# A nanobody against ribosome hibernation promoting factor

An arginine sits near the end of a helix in ribosome hibernation promoting factor from Pseudomonadota, offering a binder both a charged tip and a long stem to lean on. That protein is our target, and the binder is a nanobody.

Target sequence: MNLSISGRRLDVTPAIREYVTNKLARVLRHFDHVIDTQVMLSVEPLRHKAEITMHLSGKDIHCEAVDENLYAAIDLLIDKLDRQVIKHKDKLQNHANESVKRHSAAESAPQP

Starting nanobody: EVQLVESGGGLVQAGGSLRLSCVASGISIIGYAMAWYRQPPGNERDWVATIVGRLTFYADSVKGRFTVSRDNAKNTLYLQMNSLEPEDTATYYCWDIDNDIWGQGTLVTVSS

Backbone model:
């Protein structure tokens, strides 16, 4: 997998690269079928934006977040990405579980 | 007890090579996000490399010269350092990002 970190009106410093990489690594621990990942960081007064596009086999995940602080925007982005990766992983597990459930039959009652 | 123990440091001439090891005990490092950091004398700790699954990431200052890898059978993280420069002189630490555990460090000295 290739990781691309780009800046718009921002030089991506070693500190920013380290921060993004290590935060992303915690997400990638749970899911390693990633083809590539593109991160774009944009800086404007009081409106810093972090965007990520993660290319999986058969699916792309795109997330973005905005905050007055760039590191806070990155934190929010990573939280959103983590939820999407977990959701995708659960979808794959649910397909396996649905195969097992067809042998058992009957839908469960909806949860509140 | 979970411990990370670095070894393989020493004195090497510029242009030389060295391989550092980080042996984990009390926990398997398989699948965890792991990193190498270094602290040059009198300076702050700098990020060197991160590995998660098959994915590897490097600081620009070491890219192309250093290779991080893992031997799951030996529960060991490696850092292969080639084309060493005096600026690579530092104490090198391994870090388990997921569990927030640091090793004690191993000193690398690169002489001209």
């Amino acid at each position: 997998m290739n990781l691309s970190i780009s800046g718009r009106r921002l030089d991506v410093t070693p500190a920013i690269r380290e921060y993004v990489t290590n935060k992303l690594a915690r997400v990638l621990r749970h899911f390693d079928h990633v083809i590539d990942t593109q991160v774009m960081l944009s800086v404007e007064p009081l409106r810093h934006k972090a965007e990520i596009t993660m290319h999986l086999s058969g699916k792309d995940i795109h997330c973005e977040a905005v905050d007055e602080n760039l590191y806070a925007a990155i934190d929010l982005l990573i939280d959103k990405l983590d939820r999407q990766v977990i959701k995708h992983k659960d979808k794959l597990q649910n397909h396996a579980n649905e195969s097992v459930k067809r042998h058992s039959a009957a839908e469960s009652a909806p949860q509140p | 007890e979970v411990q990370l123990v670095e070894s393989g440091g020493g004195l090497v001439q510029a242009g030389g090579s060295l391989r550092l090891s980080c042996v984990a005990s009390g926990i398997s490092i398989i699948g965890y996000a792991m990193a190498w950091y270094r602290q040059p004398p009198g300076n702050e700790r700098d990020w060197v490399a991160t590995i998660v699954g098959r994915l590897t990431f490097y600081a620009d200052s070491v890219k192309g010269r250093f290779t991080v890898s893992r031997d799951n059978a030996k529960n060991t993280l490696y850092l292969q350092m080639n084309s060493l420069e005096p600026e690579d002189t530092a104490t090198y630490y391994c870090w388990d990002i997921d569990n927030d555990i640091w090793g004690q460090g191993t000193l690398v000295t690169v002489s001209s």

All structures and outcomes here are computed predictions about the interface, not measurements. Numbering runs sequentially along each chain, without an antibody scheme.

The arginine is target Arg29. The nanobody's CDR loops gather around it, while its framework meets target Glu18, Thr21 and Asn22. Each mutant carries replacements in the binder and is compared with the template, the best design so far.

1. How does p.Phe57Leu/p.Ile97Tyr affect recognition? Binder Phe57, in CDR2, rests against target Met1, Leu3 and Thr21, and binder Ile97, in CDR3, against target Asn22 and Arg26. Result: predicted recognition suffers, so the template stays. No reliable binding arrangement emerges, and neither replacement can be blamed alone.

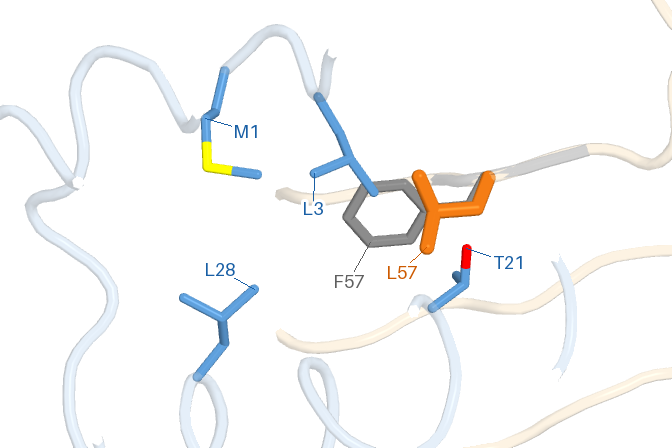
p.Phe57Leu is overlaid on the template's pose, with the old side chain gray, the new one orange and target Met1, Leu3, Thr21 and Leu28 blue. In every panel, a dashed line is a polar contact in that particular model; the text counts only contacts that most of the models share.

2. Would p.Gly53Arg impair recognition? Binder Gly53, in CDR2, has no lasting contact with the target. Result: no, predicted recognition improves greatly, and this mutant becomes the template. Arg53 hydrogen-bonds to the backbone of target Arg29 and lies against target Arg29 and Asp32, which binder Leu55 now also reaches. A long, positive side chain probably suits the helix end and the acidic loop beyond it.

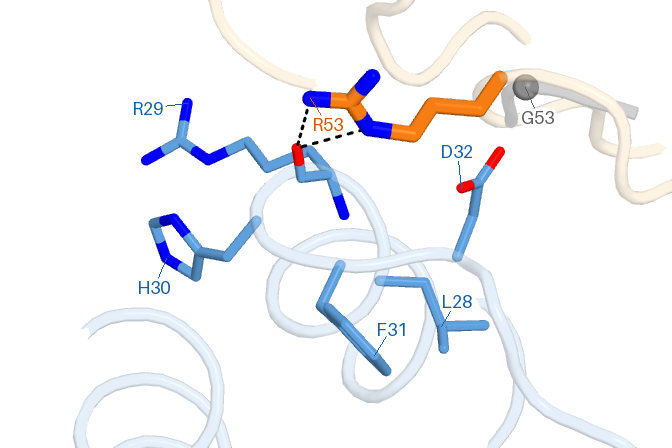
p.Gly53Arg is shown with target Leu28 through Asp32.

3. How does p.Asp98Ser look for binding? Binder Asp98, in CDR3, leans on target Arg29 and forms a salt bridge with it. Result: poor; predicted binding deteriorates sharply. The mutant cannot be placed with confidence, but losing the charge pair is a plausible cause.

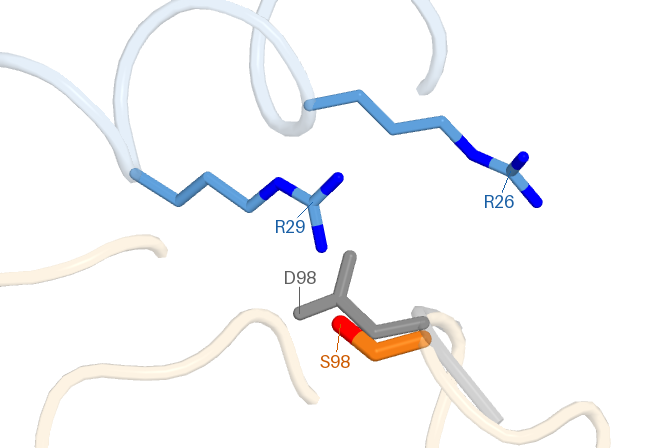
p.Asp98Ser is overlaid on the template's pose beside target Arg26 and Arg29.

4. What does p.Ile30Glu/p.Asp98Ser do to recognition? Binder Ile30, in CDR1, has no regular partner, whereas Asp98 pairs with target Arg29. Result: predicted recognition suffers badly. Glu30 finds no partner either, and Ser98 only grazes Arg29. Binder Arg53 also loses its packing against target Arg29, as does Leu55 against target Asp32. An acid at position 30 apparently cannot stand in for one at 98.

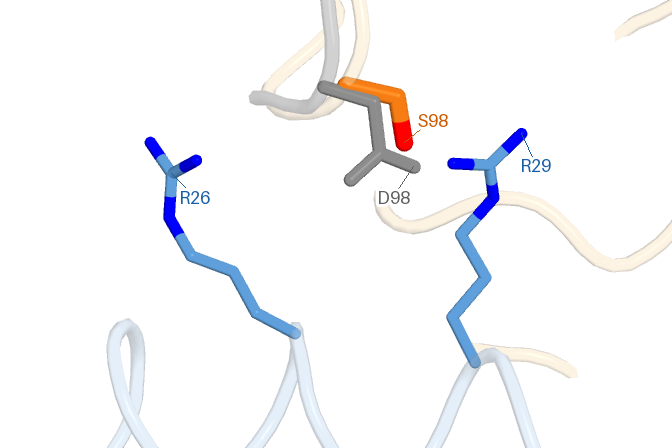
p.Asp98Ser is shown with target Arg26 and Arg29.

5. Is it true that p.Arg53Asn/p.Asp98Ser would impair recognition? Both original residues contact target Arg29, and Arg53 also meets target Asp32. Result: true, predicted recognition is severely impaired. There is no dependable structure to inspect, though changing both partners of Arg29 may loosen the hold on this end of the helix.

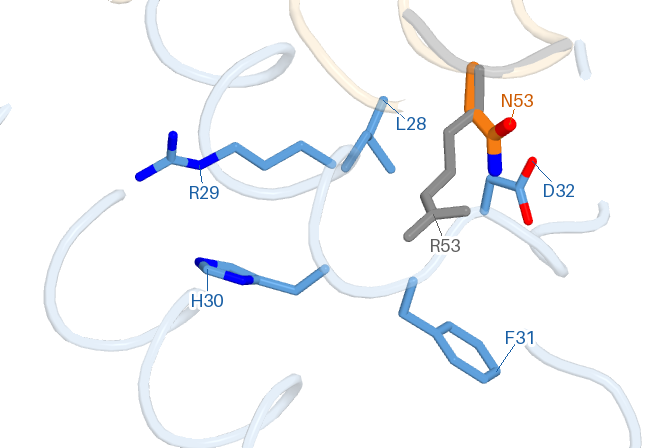
p.Arg53Asn is overlaid on the template's pose beside target Leu28 through Asp32.

6. How does binding fare with p.Phe57Val/p.Asp98Ser? In this template, Phe57 covers target Met1, Leu3, Thr21 and Leu28, and Asp98 pairs with target Arg29. Result: poorly; computed binding falls steeply. Val57 reaches only Thr21, and Ser98 touches and hydrogen-bonds to Arg29 without a charge pair. Binder Leu55 loses target Leu28 and Asp32, and binder Asp60 loses its salt bridge to target Arg17. Valine seems too short for the patch, although p.Asp98Ser is already costly alone.

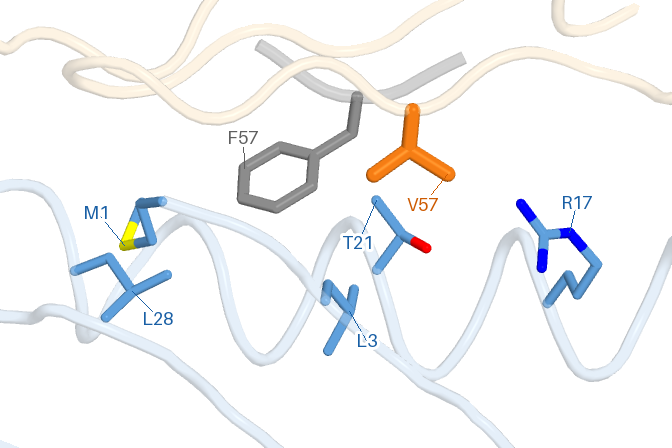
p.Phe57Val is shown with target Met1, Leu3, Arg17, Thr21 and Leu28.

7. What is the effect of p.Ala33Trp on recognition? Binder Ala33, in CDR1, just brushes target Ala25. Result: modelled recognition suffers heavily. No convincing complex appears, perhaps because tryptophan is too bulky to sit so near the helix.

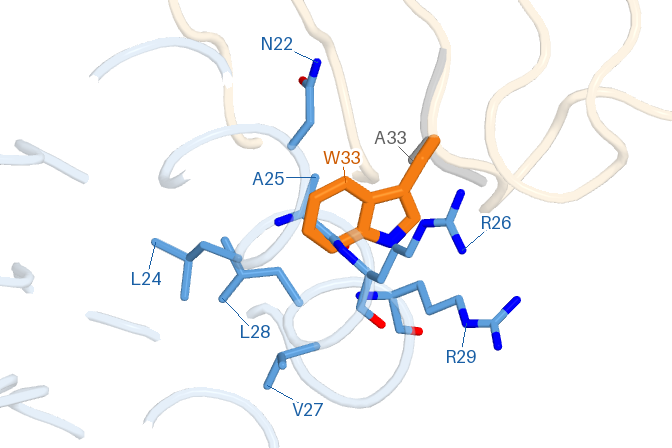
p.Ala33Trp is overlaid on the template's pose near target Asn22, Ala25, Arg26 and Arg29.

8. Would p.Arg53Glu/p.Asp98Trp weaken recognition? Binder Arg53 meets target Arg29 and Asp32, while Asp98 offsets the charge of Arg29. Result: yes, predicted recognition is far weaker. The binding geometry is uncertain. Glutamate may repel target Asp32, and tryptophan cannot make a salt bridge, but their effects are not separated here.

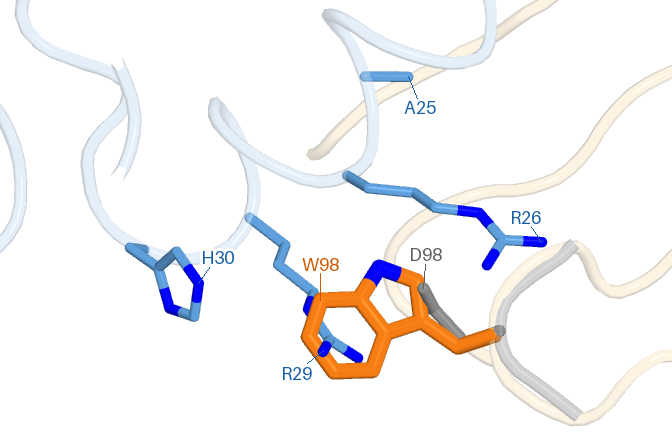
p.Asp98Trp is overlaid on the template's pose near target Ala25, Arg26, Arg29 and His30.

9. How does p.Arg53Tyr look for binding? Binder Arg53 hydrogen-bonds to the target backbone at Arg29 and lies beside target Asp32. Result: poor; expected binding deteriorates greatly. No trustworthy placement is found, but the loss suggests that bulk cannot substitute for arginine's charge and flexibility.

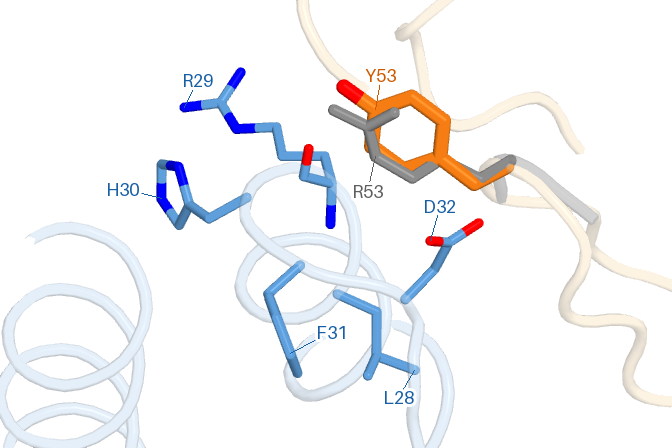
p.Arg53Tyr is overlaid on the template's pose beside target Leu28 through Asp32.

10. How does recognition respond to p.Arg53Val/p.Phe57Tyr? Binder Arg53 contacts target Arg29 and Asp32, and Phe57 covers the patch around target Met1 and Leu3. Result: predicted recognition suffers severely, with no well-defined complex. Valine's side chain cannot hydrogen-bond, and tyrosine brings a hydroxyl to a mostly oily surface; either could be responsible.

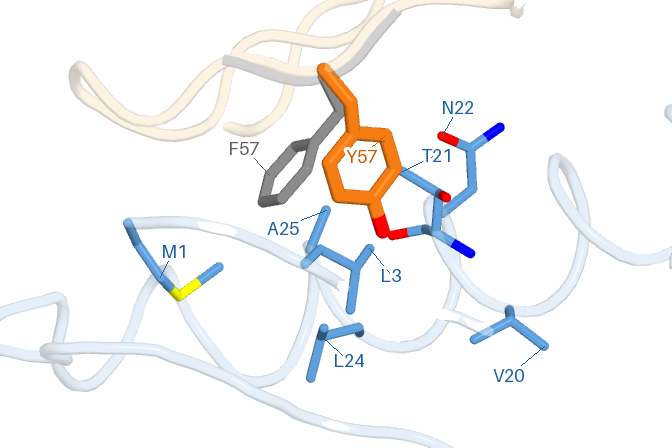
p.Phe57Tyr is overlaid on the template's pose near target Met1, Leu3, Thr21 and Leu24.

11. Does p.Arg54Lys/p.Phe57Lys impair recognition? Binder Arg54, in CDR2, lies against target Asp32, making a salt bridge and hydrogen-bonding to its backbone. Phe57 covers the target's oily patch. Result: it does, by a wide predicted margin. The model gives no firm placement. Burying a charge at 57 is probably costly, and Lys54 may not reproduce arginine's bonds.

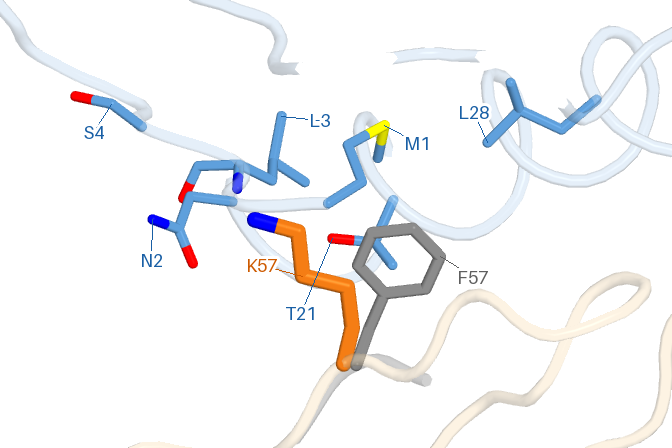
p.Phe57Lys is overlaid on the template's pose near target Met1, Leu3, Thr21 and Leu28.

12. What is the outlook for binding with p.Ile30Glu/p.Tyr32Asp? In CDR1, Ile30 has no steady partner and Tyr32 rests on target Arg29. Result: promising; predicted binding improves, and both replacements join Arg53 in the template. Binder Asp32 forms a salt bridge with target Arg29, while Glu30 makes no lasting contact. The new charge pair is a plausible explanation, though neither replacement is tested alone.

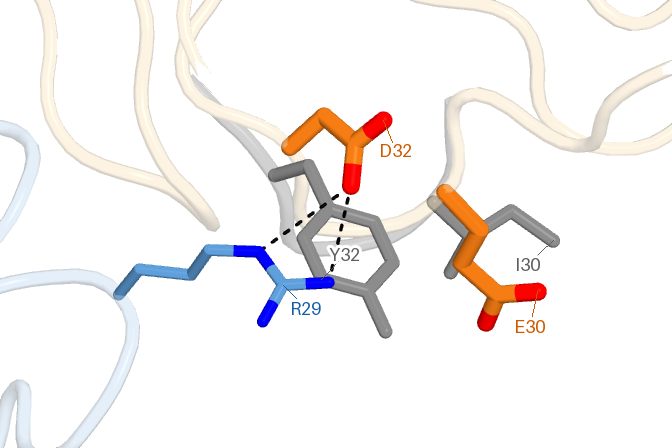
p.Ile30Glu/p.Tyr32Asp is shown with target Arg29.

13. How does p.Arg53Asn/p.Asp98Ser affect recognition on this template? Both original residues engage target Arg29, and Arg53 now also forms a salt bridge with target Asp32. Result: predicted recognition suffers. Asn53 touches target Asp32 and hydrogen-bonds to the backbone of target Leu28, while Ser98 touches and hydrogen-bonds to target Arg29. These neutral bonds seem not to make up for the lost salt bridges.

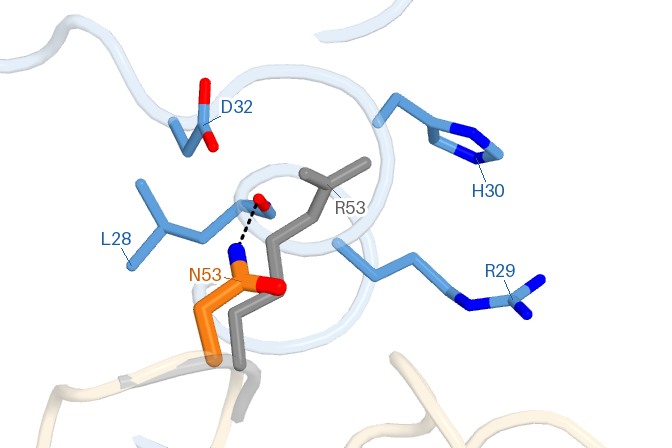
p.Arg53Asn is shown with target Leu28, Arg29, His30 and Asp32.

14. Would p.Asp98Tyr impair recognition? Binder Asp98 both presses on target Arg29 and pairs with its charge. Result: yes, modelled recognition is impaired. Tyr98 still lies against Arg29 but makes no salt bridge, suggesting that charge matters here beyond simple contact.

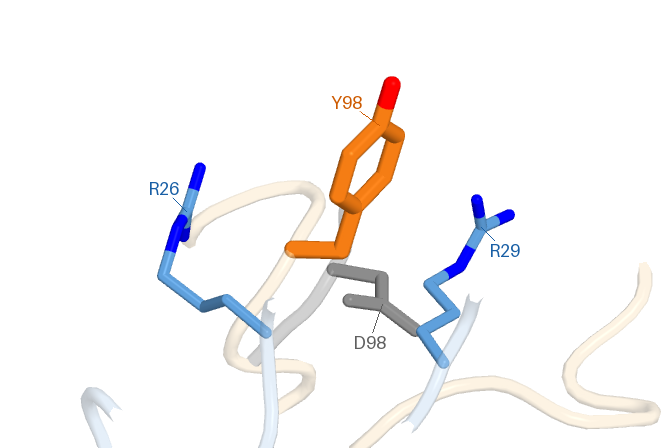
p.Asp98Tyr is shown with target Arg26 and Arg29.

15. How does p.Asp32Ala/p.Ala33Pro look for binding? Binder Asp32 has a salt bridge to target Arg29, and binder Ala33 sits on target Ala25. Result: promising; predicted binding improves, and this mutant becomes the template. Ala32 hardly reaches Arg29, but Pro33 fits against both Ala25 and Arg29, and binder Asp98 gains a salt bridge to target Arg26. Closer packing or a reshaped loop may outweigh the lost charge pair, with the credit belonging to the combination.

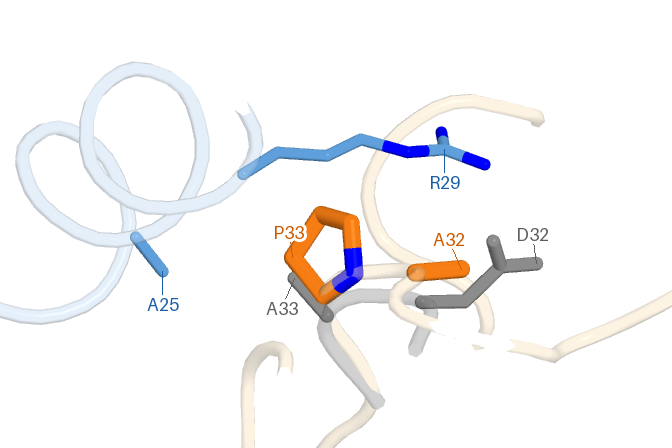
p.Asp32Ala/p.Ala33Pro is shown with target Ala25 and Arg29.

16. What does p.Pro33Ala/p.Arg53Gly do to recognition? Binder Pro33 touches target Ala25 and Arg29, while Arg53 bonds to target Arg29 and Asp32. Result: predicted recognition suffers greatly. Ala33 keeps only Ala25 and Gly53 scarcely meets target Asp32, although binder Asp98 regains packing against Arg29. Mutant 2 suggests that losing the arginine explains much of the drop.

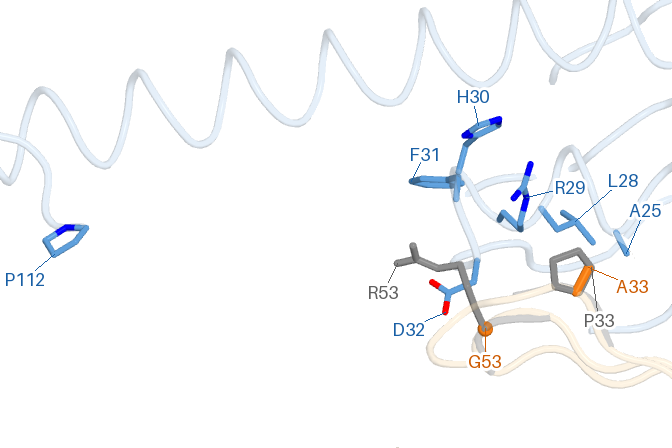
p.Pro33Ala/p.Arg53Gly is shown near target Ala25 and Leu28 through Asp32.

The best design overall is mutant 15, which carries p.Ile30Glu/p.Tyr32Ala/p.Ala33Pro/p.Gly53Arg relative to the start. Its interface is modelled with confidence, and its predicted binding is far better than the starting nanobody's.

Final nanobody: EVQLVESGGGLVQAGGSLRLSCVASGISIEGAPMAWYRQPPGNERDWVATIVRRLTFYADSVKGRFTVSRDNAKNTLYLQMNSLEPEDTATYYCWDIDNDIWGQGTLVTVSS

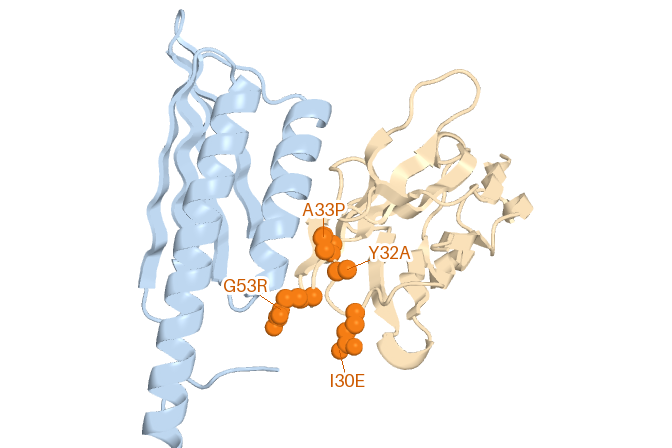
The whole final complex shows the target in pale blue, the binder in pale orange and the side chains changed from the start as orange spheres.

What does this target want? The predictions favor complementary charges around the end of its helix. Binder Arg53 reaches the backbone of target Arg29 and, alongside Arg54, pairs with target Asp32. Binder Asp98 pairs with target Arg26 and Arg29. In CDR1, compact Ala32 and Pro33 are favored together, while Glu30 has no demonstrated role.

They also favor a hydrophobic cover, with binder Val52, Leu55 and Phe57 over target Met1, Leu3, Ala25 and Leu28. Every mutant lacking Phe57 fares worse, though each also carries another replacement. Binder Tyr37, Trp47, Thr50 and Ile97 supply hydrogen bonds and packing along the helix from target Glu18 to Arg26, but none is tested alone.

The predictions argue against replacing Arg53, removing the negative charge at binder position 98 or putting a bulky ring at 33 and, more tentatively, against smaller or more polar side chains at 57.